# Nanobody substitutions against a Sphingobacterium sigma factor domain

The target is the RNA polymerase sigma factor 70 region 4 type 2 domain-containing protein from Sphingobacterium.

Target sequence: MLLDIAIEHDEFSYKELSDQLDGLLARLPIKTRAIFIMSREDDLSYKQIAKKMNLSIKSVEYHISKVLNKLRKAL

Starting nanobody, numbered sequentially along the chain: QVQLVESGGGLVQAGGSLRLSCAASRSTLRALQMGWYRQAPGKQRELVADIIGGDTINYADSVKGRFTIARDNAKNTAYLQMNSLKPEDTAVYYCNALVYSGGWQRLWGQGTQVTVSS

All structures and binding effects here are computed estimates that only experiments could confirm.

## Gln33→Leu/Ile52→Asp/Gly102→Lys

This change tightened the binder's predicted hold, and the mutant became the working design. In CDR2, Asp52 kept isoleucine's packing against target Leu68 and Arg72, lost Leu75, and added a salt bridge to Arg72, a plausible source of the gain. In CDR1, position 33 moved from target Leu75 to Arg72. In CDR3, Lys102 lost glycine's backbone hydrogen bond to target Glu41, which binder Tyr100 now hydrogen-bonded instead.

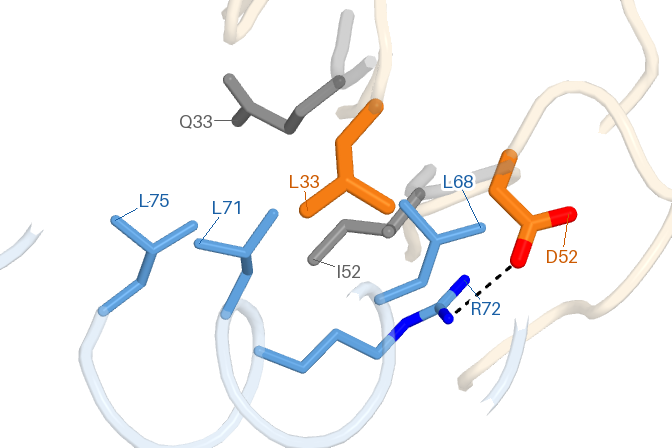
Ile52→Asp and Gln33→Leu near target Leu68, Leu71, Arg72 and Leu75, with old side chains gray, new ones orange and target residues blue. Each close-up shows one of several predicted models, with close polar atoms joined by dashes; the text goes by what most predictions agree on, which may be fewer bonds.

## Arg30→Asn/Leu32→Tyr

Placed in the working design, these CDR1 substitutions shifted predicted binding sharply for the worse, leaving no reliable pose. Arg30 had hydrogen-bonded the target's Ser39 and Arg40 backbone and paired with Asp43, while Leu32 had packed against Phe36, Arg40 and Leu68. Asparagine lacks the charge, and tyrosine may have been too bulky.

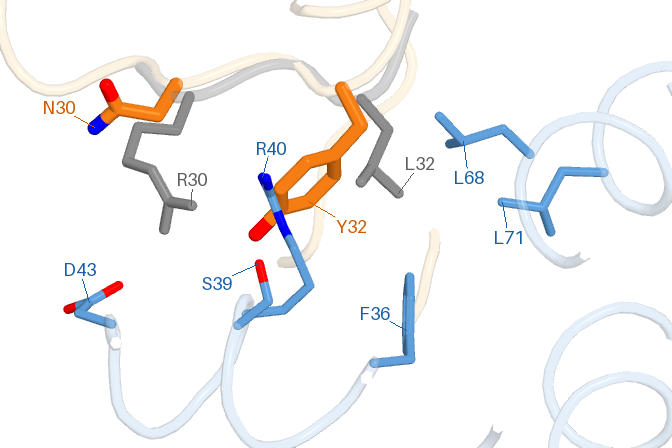
Arg30→Asn and Leu32→Tyr, laid onto the earlier pose, near target Phe36, Arg40 and Asp43.

## Arg30→Leu/Thr56→Val

Predicted binding was far worse than the working design's, and the mutant could not be placed confidently. Leucine cannot form Arg30's salt bridge to target Asp43. Thr56 in CDR2 had bonded to target Arg72 through its backbone, which valine retains, making position 30 the likelier cause.

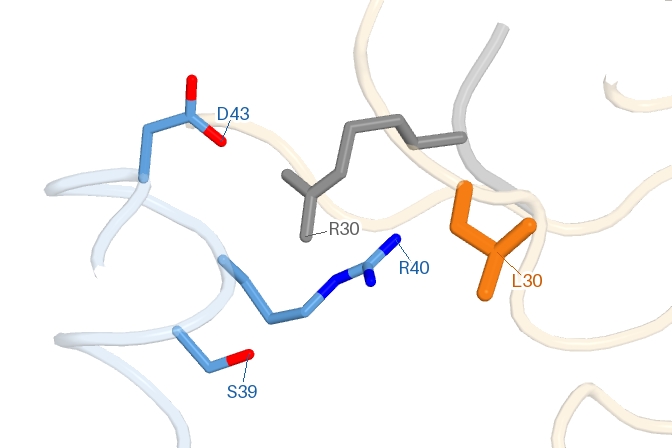
Arg30→Leu beside target Ser39, Arg40 and Asp43.

## Asn58→Tyr/Trp104→Val/Gln105→Trp

With these installed, the nanobody was expected to be a much inferior binder, its orientation uncertain. Trp104 in CDR3 had covered target Ser18, Leu21, Leu25 and Leu71 and hydrogen-bonded Asp22 and, through the backbone, Tyr14. Valine is probably too small for that surface. Binder Asn58 and Gln105 had only grazed the target.

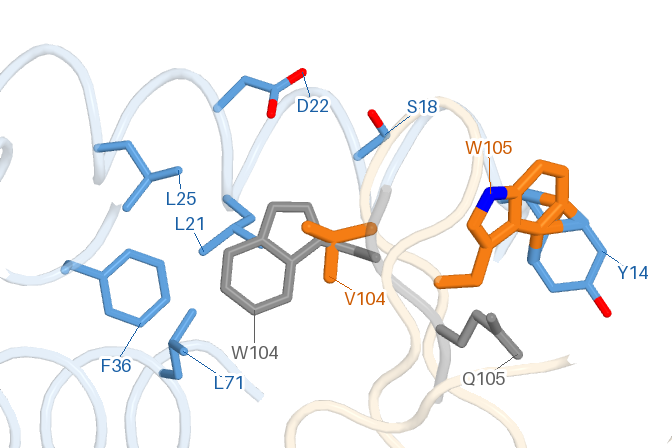
Trp104→Val and Gln105→Trp near target Tyr14, Leu21, Asp22 and Leu25.

## Asp52→Trp/Trp104→Ile

This mutant engaged the target far less strongly in the model than the working design did, with no dependable pose. Position 52 lost the charge that paired with target Arg72. Isoleucine, like valine, lacks tryptophan's broad ring and hydrogen-bond donor, suggesting that hydrophobicity alone was insufficient at 104.

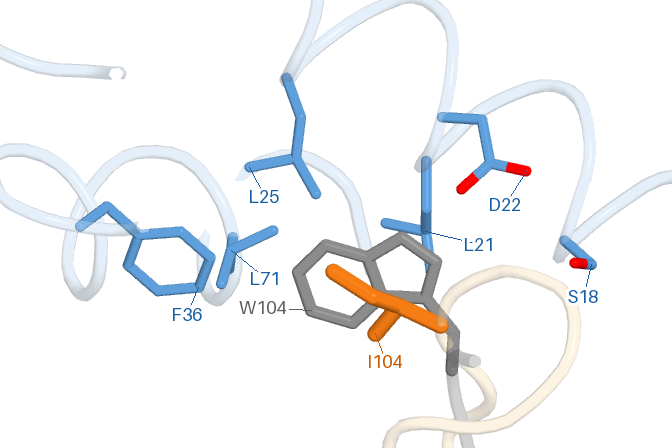
Trp104→Ile near target Leu21, Asp22, Leu25 and Leu71.

## Asp52→Ser/Ile57→Val

This CDR2 pair loosened the predicted hold and left the pose unresolved. Ile57 had only brushed target Arg72, so losing Asp52's salt bridge to that residue seemed the more likely explanation.

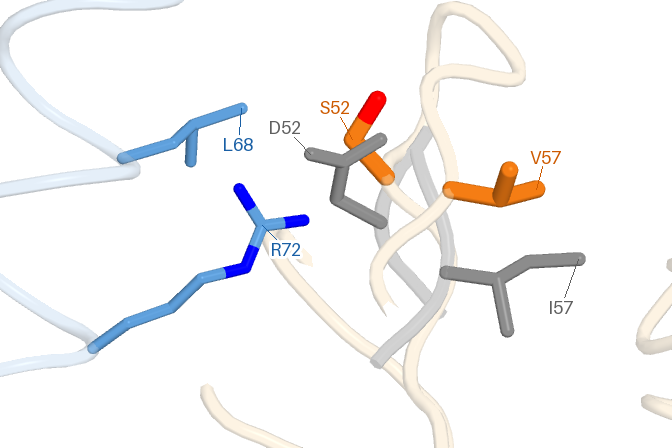
Asp52→Ser and Ile57→Val near target Leu68 and Arg72.

## Leu29→Arg/Ile57→Arg

These substitutions shifted predicted binding favorably and were carried forward. Leu29 in CDR1 had made no lasting contact, whereas Arg29 formed a salt bridge with target Asp43. The pose moved, and binder Arg30 lost its own Asp43 bridge and its packing on target Arg40. Arg57 found no steady partner. With one bridge replacing another, the contacts did not fully explain the gain.

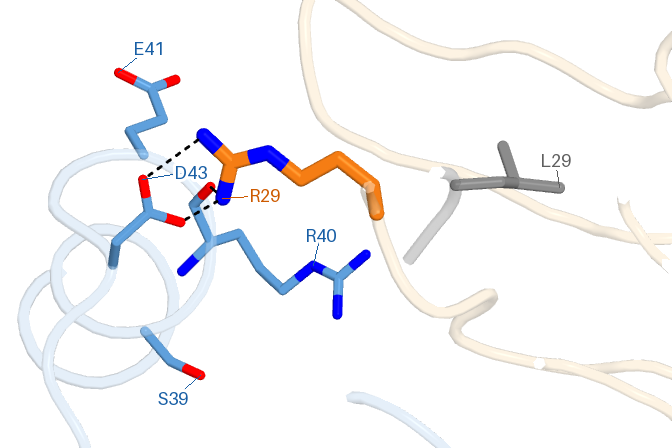
Leu29→Arg beside target Ser39, Arg40, Glu41 and Asp43.

## Ile51→Phe/Leu98→Lys

Computed binding fell far below the working design's, without a trustworthy pose. Leu98 in CDR3 had packed against target Leu71, and lysine probably brought an unwelcome charge to that nonpolar surface. Ile51 had scarcely reached the target, though phenylalanine might have disturbed CDR2.

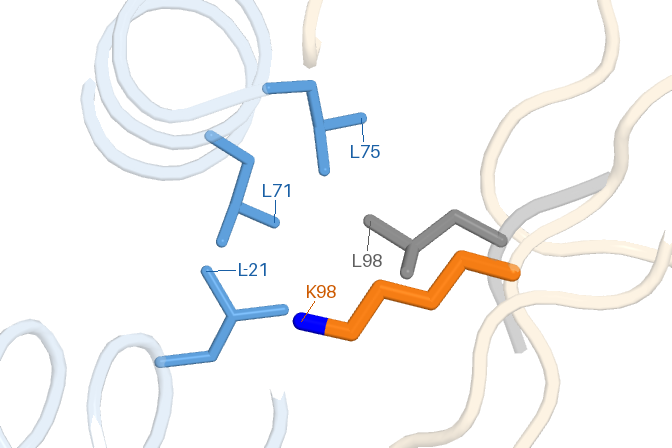
Leu98→Lys, laid onto the earlier pose, near target Leu21, Leu71 and Leu75.

## Leu32→Asn/Asp52→Glu

With this pair installed, the nanobody was predicted to bind far more weakly, and its placement was doubtful. Polar asparagine seemed ill suited to Leu32's place against target Phe36 and Leu68. Glutamate kept the charge facing target Arg72 but lengthened the side chain, and either substitution could have been responsible.

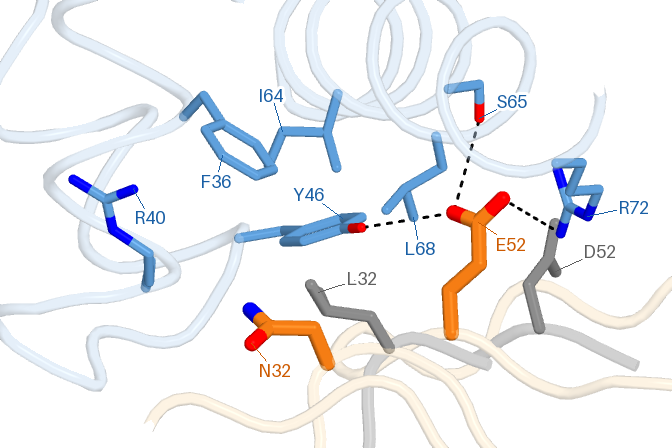
Leu32→Asn and Asp52→Glu near target Phe36, Arg40, Leu68 and Arg72.

## Asp50→Phe/Tyr100→Leu

The mutant was predicted to engage far less strongly than the working design, with no convincing pose. Phenylalanine removed Asp50's salt bridge from CDR2 to target Arg72. Tyr100 had lain across target Leu25, Phe36, Ile37, Arg40 and Glu41, hydrogen-bonding the last, and leucine offers neither its ring nor its hydroxyl.

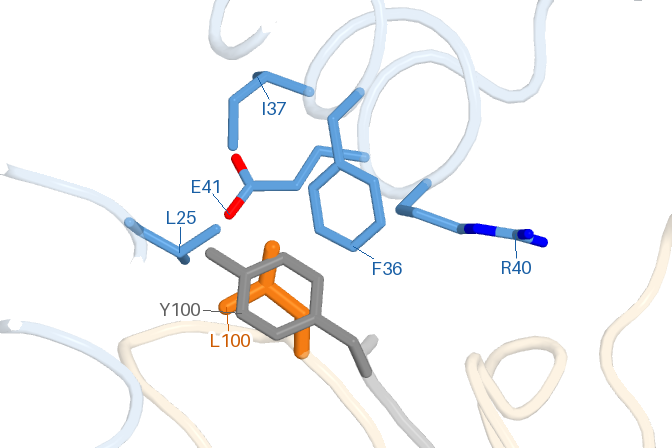
Tyr100→Leu near target Leu25, Phe36, Ile37, Arg40 and Glu41.

## Thr56→Val/Val99→Leu

This change tightened the predicted hold and was kept. Val56 preserved the backbone bond to target Arg72, and position 99 in CDR3 remained without steady contact. The benefit may have been indirect: binder Arg30 regained target Asp43 and binder Asn58 packed against Arg72, although binder Leu98 left Leu71. Valine's acceptance here further implicated Arg30→Leu in the earlier loss.

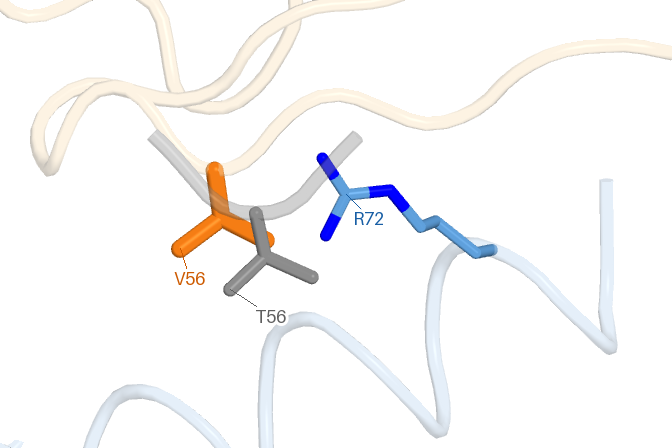
Thr56→Val beside target Arg72.

## Ala31→Pro/Gly54→Asp

These substitutions moved predicted binding favorably, giving a new working design. Gly54 in CDR2 had held no steady contact, but Asp54 packed against and hydrogen-bonded target Tyr46, plausibly extending the interface. Pro31, like alanine, only skimmed target Arg40 but may have stiffened CDR1. Binder Arg29 bonded the Arg40 backbone and took the Asp43 bridge from Arg30, while packing on target Leu68 passed from Leu32 to Leu33.

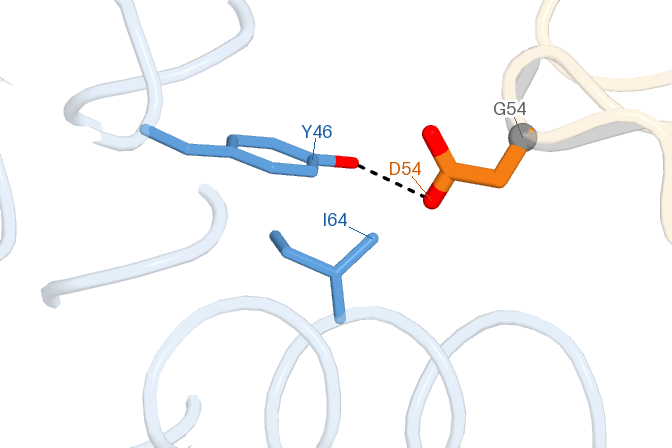
Gly54→Asp near target Tyr46 and Ile64.

## Ile51→Thr/Gln105→Leu

Predicted binding was much worse than the working design's, and no pose was well supported. Ile51 had hardly touched target Arg72, and Gln105 had no steady partner, so the contacts did not explain the loss. Position 51 usually faces into the nanobody fold, so a structural cost was possible.

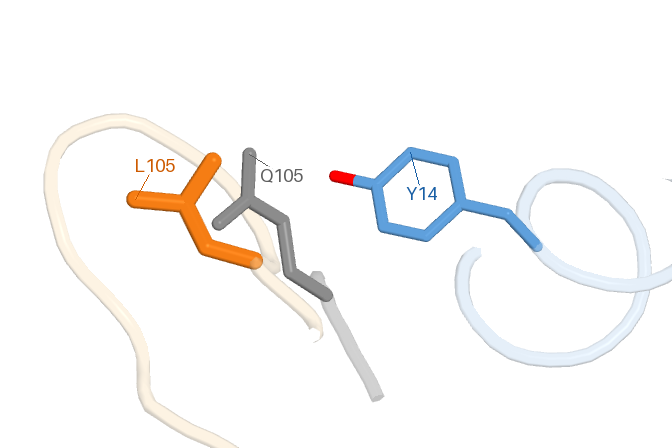
Gln105→Leu near target Tyr14.

## Arg29→Lys/Arg30→Lys

With both lysines installed, the nanobody was expected to be a roughly equivalent binder, and the arginines stayed. Lys29 reproduced the salt bridge to target Asp43, and both positions kept their hydrogen bonds with Arg40. Positive charge on a long side chain apparently sufficed.

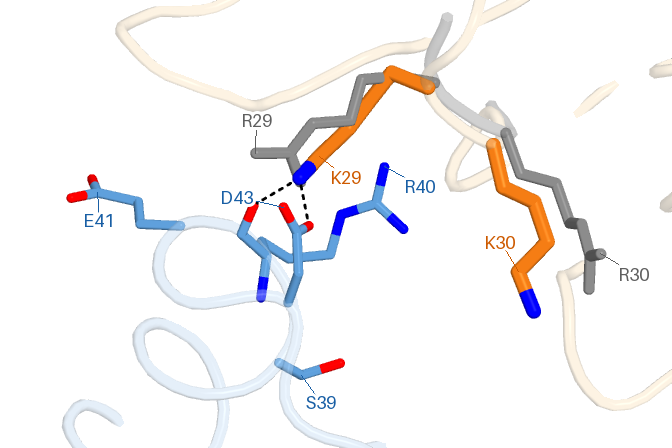
Arg29→Lys and Arg30→Lys beside target Arg40 and Asp43.

## Pro31→Ala/Leu33→Glu/Val56→Ile

In the model this mutant engaged far less strongly than the working design and could not be positioned reliably. Leu33 had packed against target Leu68 and Arg72; glutamate might suit the arginine but would put charge beside the leucine. Reverting Pro31 or enlarging Val56 could also have contributed.

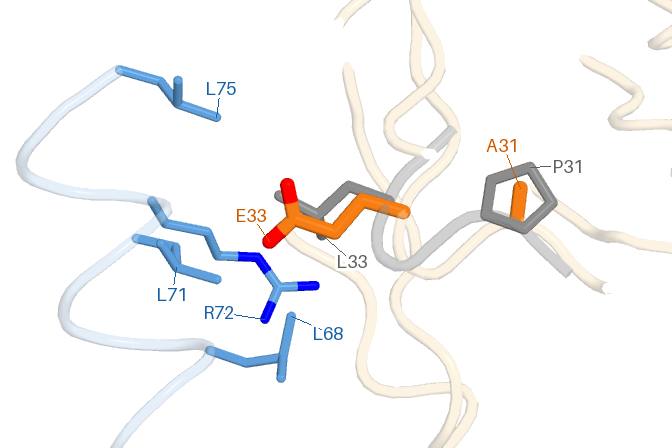
Leu33→Glu and Pro31→Ala, laid onto the earlier pose, near target Leu68, Leu71 and Arg72.

## Arg30→Gln/Leu32→Tyr

This change greatly loosened the predicted hold, leaving the pose uncertain. Arg30 now made only a backbone hydrogen bond to target Arg40, which glutamine could in principle keep. Tyrosine may have crowded Leu32's site against target Phe36 and Arg40, though the lost charge could also have mattered.

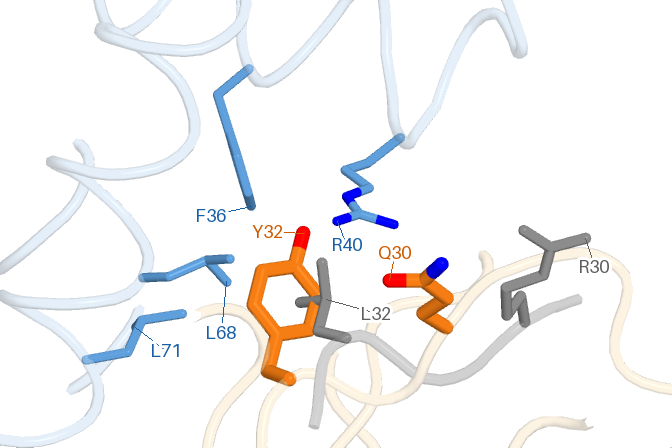
Arg30→Gln and Leu32→Tyr near target Phe36, Arg40 and Leu68.

## Arg30→Trp/Arg106→Trp

The two tryptophans shifted predicted binding very unfavorably. Trp30 kept the backbone bond to target Arg40. In CDR3, Trp106 retained arginine's packing on target Leu17 and Leu75, added Tyr14 and Leu21, and hydrogen-bonded Ser18. Binder Leu33 and Tyr100 each lost a contact while Arg29 and Leu32 gained some. The contacts did not account for the drop; losing two positive charges might have.

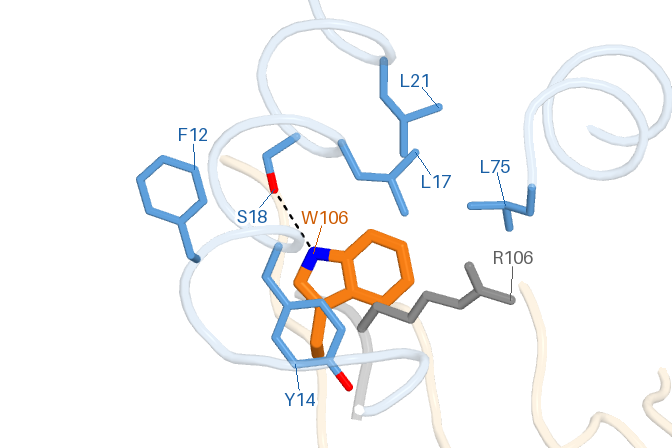
Arg106→Trp near target Tyr14, Leu17, Ser18, Leu21 and Leu75.

## Leu32→Phe/Asp50→Asn

Computed binding was far poorer than the working design's, with no credible pose. Asparagine kept Asp50's shape but not the charge that paired with target Arg72. Phenylalanine, like tyrosine, may have fitted poorly where Leu32 met target Phe36 and Arg40.

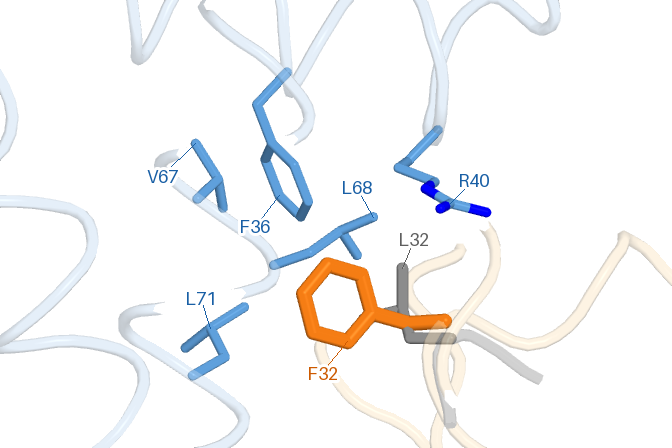
Leu32→Phe near target Phe36, Arg40, Leu68 and Leu71.

## Asp52→Ile/Arg57→Ile

With both starting isoleucines restored, the nanobody was predicted to be an inferior binder. Ile52 packed against target Leu68, Leu71 and Arg72 but formed no salt bridge, and Ile57 merely grazed Arg72. Binder Arg29 lost its Asp43 bridge and Leu33 lost its packing. The added nonpolar contact apparently did not compensate.

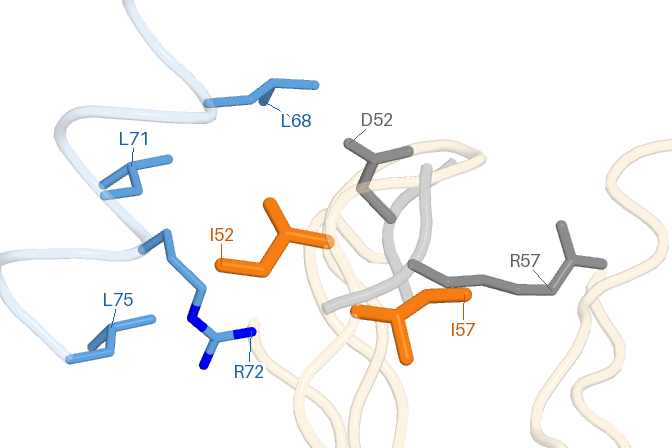
Asp52→Ile and Arg57→Ile near target Leu68, Leu71, Arg72 and Leu75.

## The overall best design

The best design carried Leu29→Arg/Ala31→Pro/Gln33→Leu/Ile52→Asp/Gly54→Asp/Thr56→Val/Ile57→Arg/Val99→Leu/Gly102→Lys. It was predicted to bind far better than the starting nanobody, with moderate confidence in the modelled interface.

Final sequence: QVQLVESGGGLVQAGGSLRLSCAASRSTRRPLLMGWYRQAPGKQRELVADIDGDDVRNYADSVKGRFTIARDNAKNTAYLQMNSLKPEDTAVYYCNALLYSKGWQRLWGQGTQVTVSS

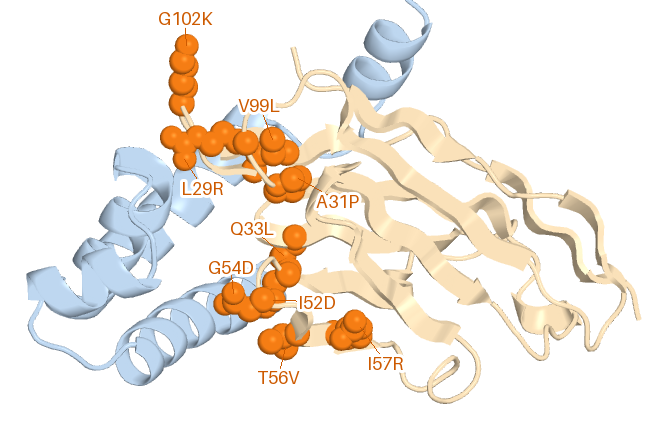
The final complex, with the target pale blue, the binder pale orange and side chains that differ from the start as orange spheres.

## What the target wants from a binder

Every mutant combined substitutions, so individual preferences remain inferences. The predictions favored two aromatic anchors in CDR3: Tyr100 against target Leu25, Phe36, Ile37 and Glu41, and Trp104 against Leu21, Leu25, Leu71 and Asp22. In CDR2 they favored aspartates at 50 and 52 to pair with target Arg72, and at 54 to meet Tyr46. In CDR1 they favored arginine or lysine at 29 and 30, near target Asp43, with leucines at 32 and 33 against Phe36, Arg40, Leu68 and Arg72.

The predictions disfavored mutants that shrank either aromatic anchor, replaced Asp50 or Asp52, neutralized position 30, or put a ring or polar side chain at 32. Mutants that charged position 33 or 98, or replaced Ile51, also fared poorly. Extra hydrophobic contact gained at the expense of a charged residue, as at 52 and 106, brought no predicted benefit.